# Designing an antibody Fv against a DUF2442 protein

The target is a bacterial DUF2442 domain-containing protein, possibly a single domain of it: MNTAFDNISIIEVSFPKDKIEVTLSDGRSVAVPLSWFPKLSQAPDKELHLFEISPKGYGIHWPKLDEDISIKSFI

Starting Fv, numbered sequentially along each chain: VH: EVQLVESGGGLVQPGGSLRLSCAASGFTFGDYWMSWVRQAPGKGLEWVSVIYTRGSTKYADSVKGRFTISRHNSKNTLYLQMNSLRAEDTAVYYCARNDRGSDVWGQGTTVTVSS VL: DIVMTQSPSFLSASVGDRVTITCRASQGVDIFYLAWYQQKPGKAPKLLIYAASSLQSGVPSRFSGSGSGTEFTLTISSLQPEDFATYYCQQHFSSKPWTFGQGTKLEIK

Structure prediction before any mutation:
Amino acid sequence: MNTAFDNISIIEVSFPKDKIEVTLSDGRSVAVPLSWFPKLSQAPDKELHLFEISPKGYGIHWPKLDEDISIKSFI
Amino acid sequence: EVQLVESGGGLVQPGGSLRLSCAASGFTFGDYWMSWVRQAPGKGLEWVSVIYTRGSTKYADSVKGRFTISRHNSKNTLYLQMNSLRAEDTAVYYCARNDRGSDVWGQGTTVTVSS
Amino acid sequence: DIVMTQSPSFLSASVGDRVTITCRASQGVDIFYLAWYQQKPGKAPKLLIYAASSLQSGVPSRFSGSGSGTEFTLTISSLQPEDFATYYCQQHFSSKPWTFGQGTKLEIK
């Protein structure tokens, strides 16, 4: 029995002013305040942009910041 | 068919070195995170290391500074360089493909560290 | 490090029984980073459940997972003879060392 999130993945990440925005595979774009994630909001801009979307798009990993954010934060 | 095949295990003395390889086939190797997991005789699973698609790495504290994970994407091969080996490194070493969990595993290669 | 503690460590049950294995994390684990594996003697582990409750392709529907926060369960609704194995939970946060539970050995009796 699979969760409602099995068919939705993160396909793009961007950083509009003071926010993190993801584009989801179902066509939605969702932005949340960057301040929800202190390590991201305090990071140099170069390190903020050094991320990997996981292979199946369930999360975002920042190796230099030791931060992970799952798709749950956006839906 | 998605497949991972480890090689390079063997008997080595404490303080020695060994290099493990994992040949991947049946999928786009460069698109996946790859990991090593080991299992000492009669014991549970222990994560060893992961390498991400952009080349960053993480290690278990027990191996940090002694082991180096690497990948060669054009050869579809994952590596584990093991230096300064200790008796407690004796285990079966598995390579694994990662997406949402470790969804593909090799058969394992045995490393024995003994005098 | 996030310590994953399984209970029970050993379980003996009969064919047809409902079996529940619990995994407790020393701190909260986002469900997307919680997985369950089955390992039979002499074989590599096999992924059963990903994202705490999602069934991996090819895994029988008698297996299910649930939980959130610090407590997760694997359930086998009607135990079969081929389910004799050791079961592991795992958290795999990319920001932390990945850790497995110590395992639960399931014996059929």
């Amino acid at each position: 029995m699979n969760t409602a999130f099995d068919n939705i993945s993160i396909i793009e990440v961007s950083f509009p002013k003071d926010k993190i925005e993801v584009t989801l595979s179902d066509g939605r774009s969702v932005a949340v305040p960057l301040s929800w994630f202190p390590k991201l909001s305090q990071a140099p801009d170069k390190e903020l942009h050094l991320f990997e979307i996981s292979p199946k798009g369930y999360g975002i990993h920042w190796p230099k910041l030791d931060e992970d954010i799952s798709i749950k934060s956006f839906i | 068919e998605v497949q991972l095949v480890e090689s390079g295990g063997g008997l080595v003395q404490p303080g020695g070195s060994l290099r493990l390889s994992c040949a991947a086939s049946g999928f786009t190797f460069g698109d996946y995170w790859m990991s090593w997991v080991r299992q000492a005789p009669g014991k549970g699973l222990e994560w060893v290391s992961v390498i991400y698609t952009r080349g960053s790495t993480k290690y278990a504290d027990s191996v940090k500074g002694r082991f180096t994970i690497s990948r060669h994407n054009s050869k579809n091969t994952l590596y584990l360089q093991m230096n300064s080996l200790r008796a407690e490194d004796t285990a079966v070493y598995y390579c694994a493909r990662n997406d949402r969990g470790s969804d593909v595993w090799g058969q394992g290669t045995t490393v024995t560290v003994s005098s | 490090d996030i310590v994953m503690t399984q209970s029970p460590s050993f379980l003996s049950a009969s064919v047809g029984d409902r079996v529940t294995i619990t995994c407790r994390a020393s701190q909260g684990v986002d469900i997307f980073y919680l997985a369950w594996y089955q390992q039979k003697p002499g074989k590599a582990p096999k992924l059963l459940i990903y994202a705490a409750s999602s069934l991996q392709s090819g895994v029988p529907s008698r297996f299910s997972g649930s939980g959130s926060g610090t407590e997760f369960t694997l359930t086998i609704s009607s135990l079969q003879p081929e389910d004799f194995a050791t079961y592991y939970c795992q958290q795999h946060f990319s920001s932390k060392p990945w850790t497995f539970g110590q395992g639960t050995k399931l014996e059929i009796k």

Every structure and binding effect here is a computer prediction, not a measurement.

## The VH loops

Problem 1. VH Arg100, in CDR-H3, forms a salt bridge with target Asp6 and rests against Tyr58. What does R100F do?

Solution. The modelled interaction gets much weaker, and the starting design remains the parent. No reliable pose emerges, so the loss of charge is only a suspected cause.

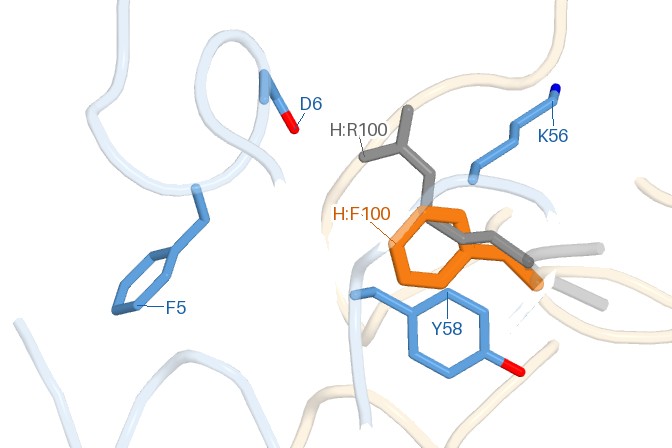
VH R100F near target Asp6 and Tyr58, with the old side chain gray, the new one orange and target residues blue. Each close-up shows one of several predicted models, with close polar atoms joined by dashes; the text follows the consensus of the predictions, so the two can differ.

Problem 2. VH Trp33, in CDR-H1, hydrogen-bonds to target Glu52 and covers Ser54, Pro55 and His61. How does W33H fare?

Solution. It comes out behind in the prediction and is dropped. Histidine keeps only the Pro55 contact, probably because its smaller ring cannot span this patch.

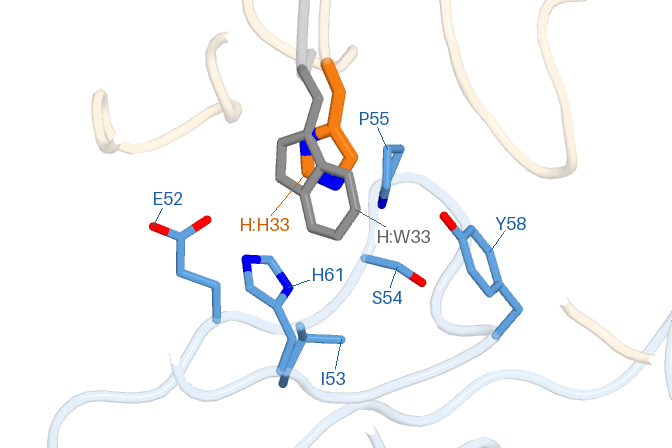
VH W33H with target Glu52, Ser54, Pro55 and His61.

Problem 3. VH Asn98 grazes target Pro55, while VH Asp99 pairs with Lys56 and hydrogen-bonds to Tyr58. What follows from N98Y/D99S?

Solution. The pair is predicted to be neutral, and the parent stays. Tyr98 packs against Pro55, while Ser99 touches Lys56 without either polar bond. Gains and losses may cancel.

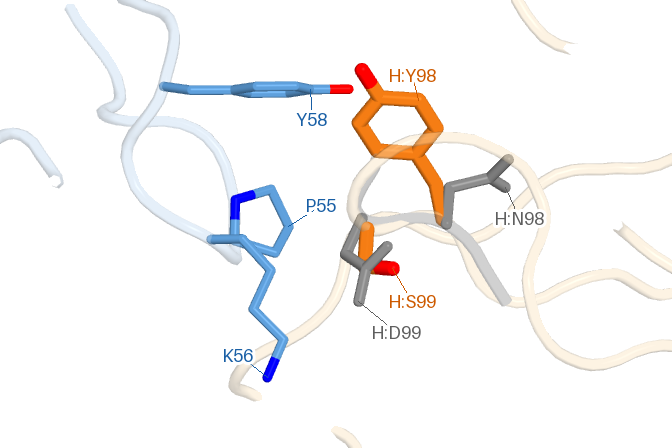
VH N98Y/D99S with target Pro55, Lys56 and Tyr58.

Problem 4. VH Thr53, in CDR-H2, makes two hydrogen bonds to target Glu52, one through its backbone. What about T53I?

Solution. The modelled interaction gets stronger, making this the new parent. Only the backbone bond remains. The hydroxyl seems dispensable, but the contacts do not explain the gain.

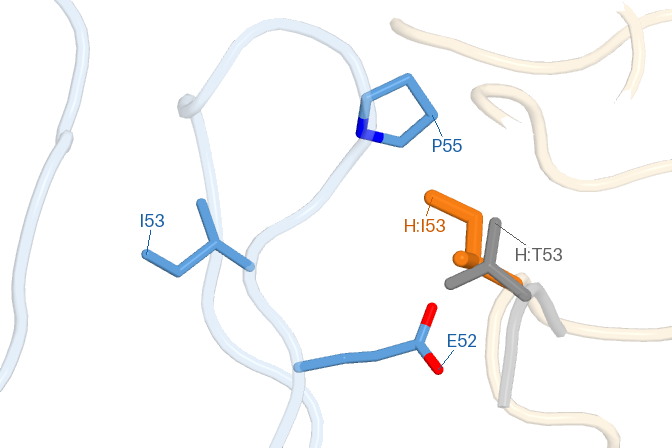
VH T53I beside target Glu52.

## Around target Asp6 and Pro55

Problem 5. VH Asp31 brushes target Pro55, and the VL framework residue Tyr50 packs against and hydrogen-bonds to target Asp6. What do VH D31N and VL Y50R do together?

Solution. By the model, binding is less likely, so neither is kept. Asn31 still brushes Pro55, while Arg50 finds no stable contact despite its complementary charge. Losing Tyr50 is the likelier cause, though this round cannot isolate it.

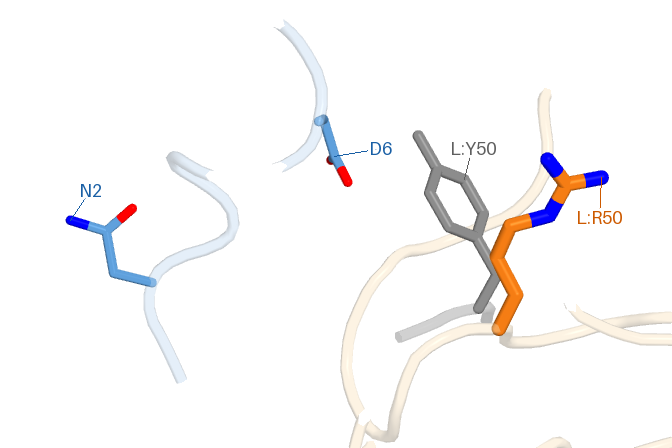
VL Y50R near target Asn2 and Asp6.

Problem 6. VH Asn98 lies just within reach of target Pro55. How does N98Y perform alone?

Solution. It is predicted to be deleterious and is discarded. Tyr98 contacts Pro55 and Tyr58, hydrogen-bonding to the latter, but VH Arg54 loses its bond to target Phe51 and VL Phe32 leaves target Lys72. The bulky ring may shift the whole fit.

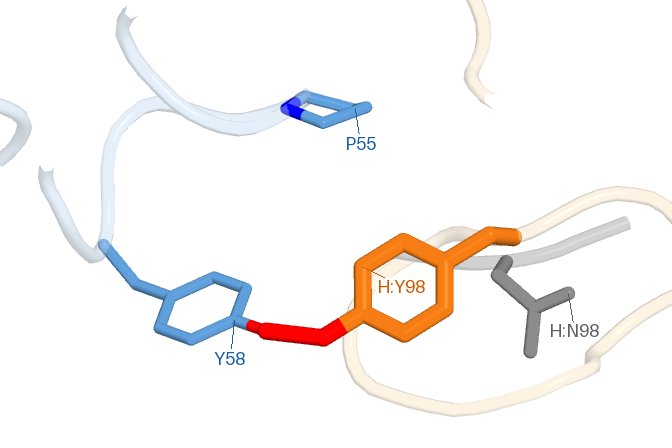
VH N98Y with target Pro55 and Tyr58.

Problem 7. VH Arg100 pairs with target Asp6 and touches Tyr58, but also sits near the positive Lys56. What does R100F do in this parent?

Solution. It scores below the parent in the prediction and is set aside. Phenylalanine packs against Lys56 and Tyr58, yet removing the like charge apparently cannot repay the lost link to Asp6.

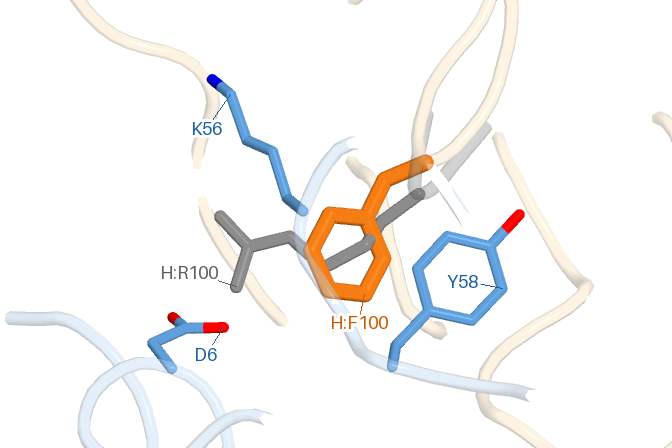
VH R100F with target Asp6, Lys56 and Tyr58.

Problem 8. VH Tyr32, in CDR-H1, leans on target Pro55. What is the effect of Y32I?

Solution. Predicted binding is about the same, so the parent stands. Isoleucine also leans on Pro55, suggesting that nonpolar bulk suffices, although VL Tyr50 loses its hydrogen bond to target Asp6.

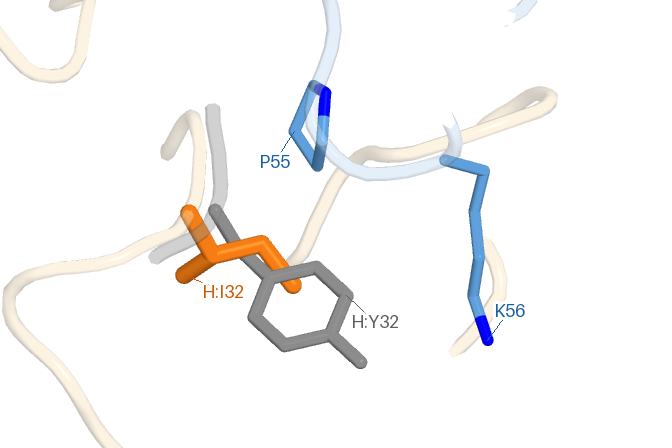
VH Y32I beside target Pro55 and Lys56.

## CDR-L1, CDR-H2 and CDR-H3

Problem 9. VL Asp30, in CDR-L1, hydrogen-bonds to target Ser70. What happens with D30G?

Solution. The design falls far behind in the prediction and is dropped. Glycine makes no lasting contact, and VL Tyr50 lets go of target Asp6. Besides removing a bond, glycine may loosen the loop.

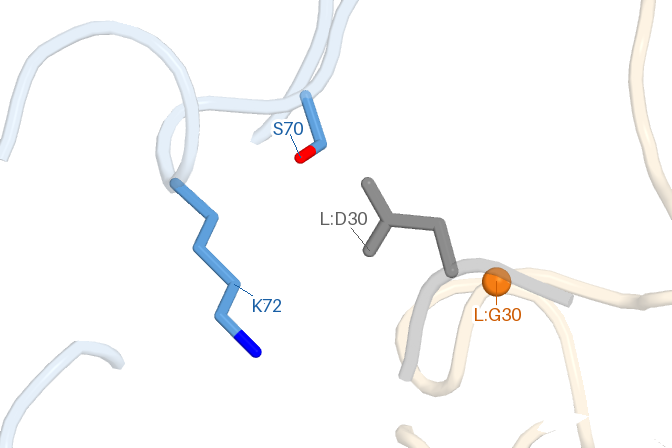
VL D30G near target Ser70 and Lys72.

Problem 10. VH Arg54 hydrogen-bonds to target Glu52 and the Phe51 backbone. VH Asp99 touches target Pro55 and forms a salt bridge and a hydrogen bond with Lys56. How does R54Q/D99S fare?

Solution. The pair is predicted to be beneficial and becomes the parent. Gln54 preserves arginine's contacts, Ser99 retains only Pro55, and VH Arg100 now packs against Lys56. Neither charge seems essential, but neither substitution can be credited alone.

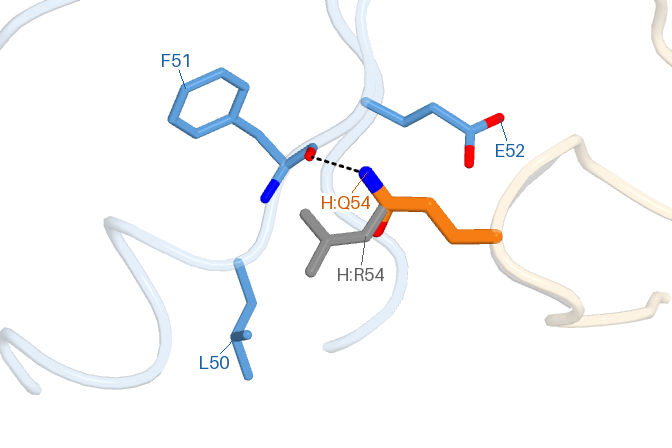
VH R54Q with target Phe51 and Glu52.

Problem 11. VL Phe32 packs against target Tyr58, Ser70, Ile71 and Lys72, and VL Tyr50 hydrogen-bonds to target Asp6. What does F32Y/Y50I do?

Solution. The model makes binding far less likely, and the parent stays. Tyr32 keeps the same partners, but Ile50 loses touch with the target and VH Arg100 loses its salt bridge. Disruption around Asp6 is a plausible cause, though the added hydroxyl at position 32 could contribute.

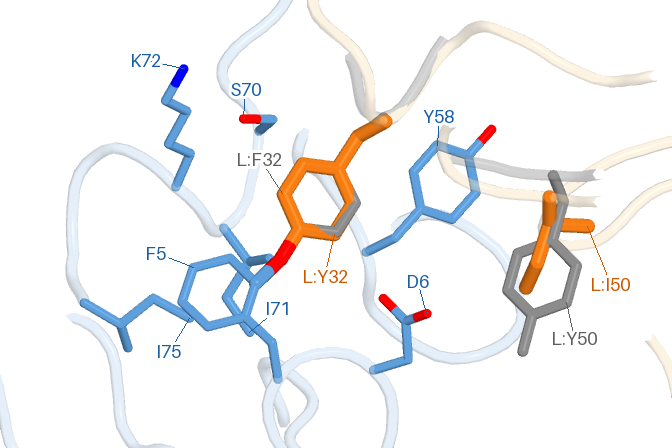
VL F32Y/Y50I with target Asp6, Tyr58, Ser70, Ile71 and Lys72.

## Around target Tyr58

Problem 12. VH Arg100 now packs against both target Lys56 and Tyr58 while pairing with Asp6. How does R100F compare here?

Solution. The modelled interaction weakens, so arginine stays. Phenylalanine reproduces the packing, which points to the polar link with Asp6 as the missing piece.

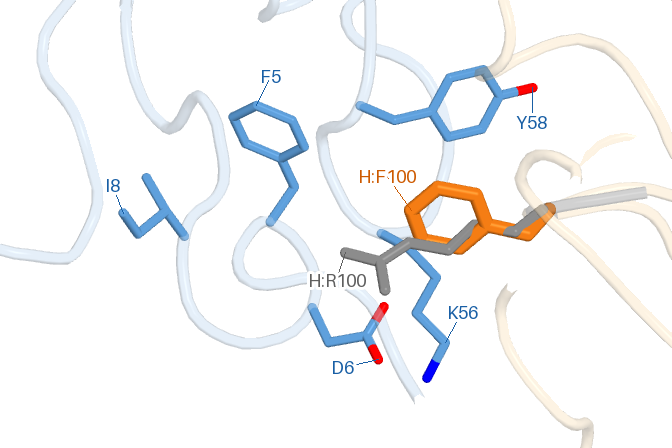
VH R100F with target Asp6, Lys56 and Tyr58.

Problem 13. With VH Asn98 skimming target Pro55 and VH Arg100 spanning Asp6, Lys56 and Tyr58, what does N98Y/R100F do?

Solution. It is predicted to be strongly deleterious and is discarded. Tyr98 hydrogen-bonds to Tyr58 and both new rings pack against it, but the salt bridge goes and VH Ser99 leaves Pro55. Each substitution has scored lower alone, so their costs may add.

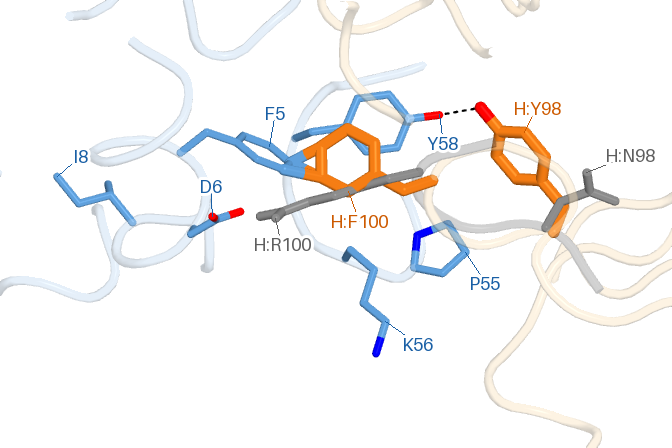
VH N98Y/R100F with target Asp6, Pro55, Lys56 and Tyr58.

Problem 14. VL Tyr33, in CDR-L1, rests against target Ser70. What is the effect of Y33M?

Solution. It comes out ahead in the prediction and is the new parent. Methionine only grazes Asp68 and Ser70, but other residues move. VL Phe32 trades target Tyr58 for Ile75, VL Phe93 reaches Tyr58, and VH Ser56 hydrogen-bonds to target His61. The slimmer side chain may permit a better fit, even though VH Arg100 loses its salt bridge and VH Ser99 its Pro55 contact.

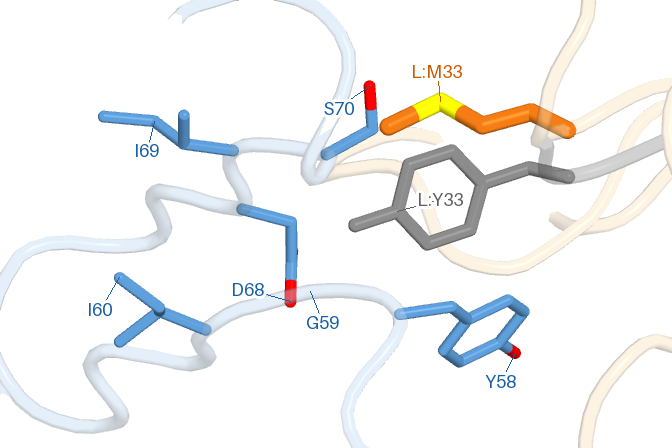
VL Y33M with target Tyr58, Asp68 and Ser70.

## Target Glu52, Asp6 and Asp68

Problem 15. VH Ile53 bonds to target Glu52 through its backbone alone. What does the reversion I53T do?

Solution. Predicted binding scores below the parent's, and isoleucine stays. The second hydrogen bond returns, while VL Phe93 loses target Tyr58. As in round 4, the extra bond brings no advantage, perhaps because it merely replaces one with water.

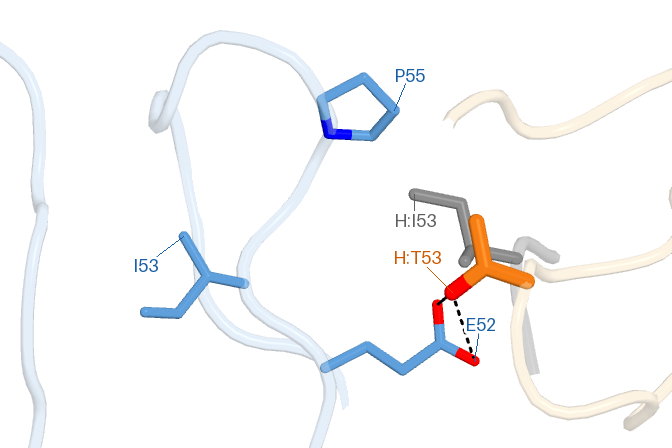
VH I53T beside target Glu52.

Problem 16. VH Arg100 now hydrogen-bonds to the backbone of target Asp6 and packs against Lys56 and Tyr58. What does R100F do in this setting?

Solution. By the model, binding is less likely, so the parent is retained. The packing survives, and VL Tyr50 replaces VL Ser54 in bonding to Asp6. Arginine's ability to donate hydrogen bonds seems to matter even without a salt bridge.

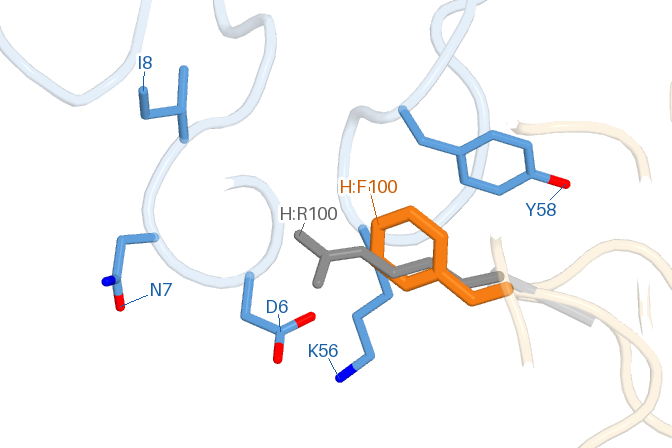
VH R100F with target Asp6, Lys56 and Tyr58.

Problem 17. VL Ser95, in CDR-L3, touches target Asp66 and hydrogen-bonds through its backbone to Asp68. How does S95L fare?

Solution. The modelled interaction gets far weaker, and the substitution is dropped. Leucine lies against Asp66, Glu67 and Asp68 without the hydrogen bond, and VH Ser56 loses its bond to target His61. A bulky nonpolar group probably suits this acidic stretch poorly.

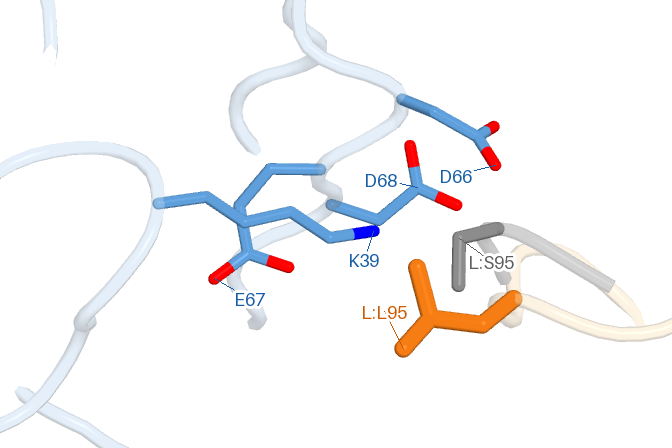
VL S95L with target Asp66, Glu67 and Asp68.

## What the target wants

The best design carries VH T53I/R54Q/D99S and VL Y33M, and scores far above the start, with a confidently predicted interface: VH: EVQLVESGGGLVQPGGSLRLSCAASGFTFGDYWMSWVRQAPGKGLEWVSVIYIQGSTKYADSVKGRFTISRHNSKNTLYLQMNSLRAEDTAVYYCARNSRGSDVWGQGTTVTVSS VL: DIVMTQSPSFLSASVGDRVTITCRASQGVDIFMLAWYQQKPGKAPKLLIYAASSLQSGVPSRFSGSGSGTEFTLTISSLQPEDFATYYCQQHFSSKPWTFGQGTKLEIK

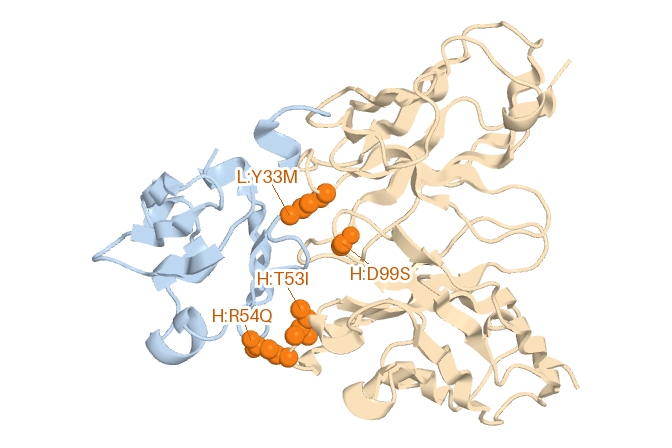
The final complex, with the target pale blue, the binder pale orange and the substituted side chains as orange spheres.

The predictions favor a broad ring at VH Trp33, covering target Glu52, Ser54, Pro55 and His61, and nonpolar bulk at VH position 32. They favor VH Arg100 reaching target Asp6, VL Asp30 bonding to Ser70, and a small VL Ser95 beside Asp66 and Asp68. VL Phe32 and Phe93 supply aromatic packing, and VL Tyr50 is best retained, although it was changed only in pairs.

Away from these anchors, the model prefers isoleucine at VH 53, methionine at VL 33, and the uncharged combination of VH Gln54 and Ser99. It disfavors shrinking VH Trp33 or VL Asp30, placing aromatic rings at VH 98 or 100, and pushing leucine against the target's acidic stretch.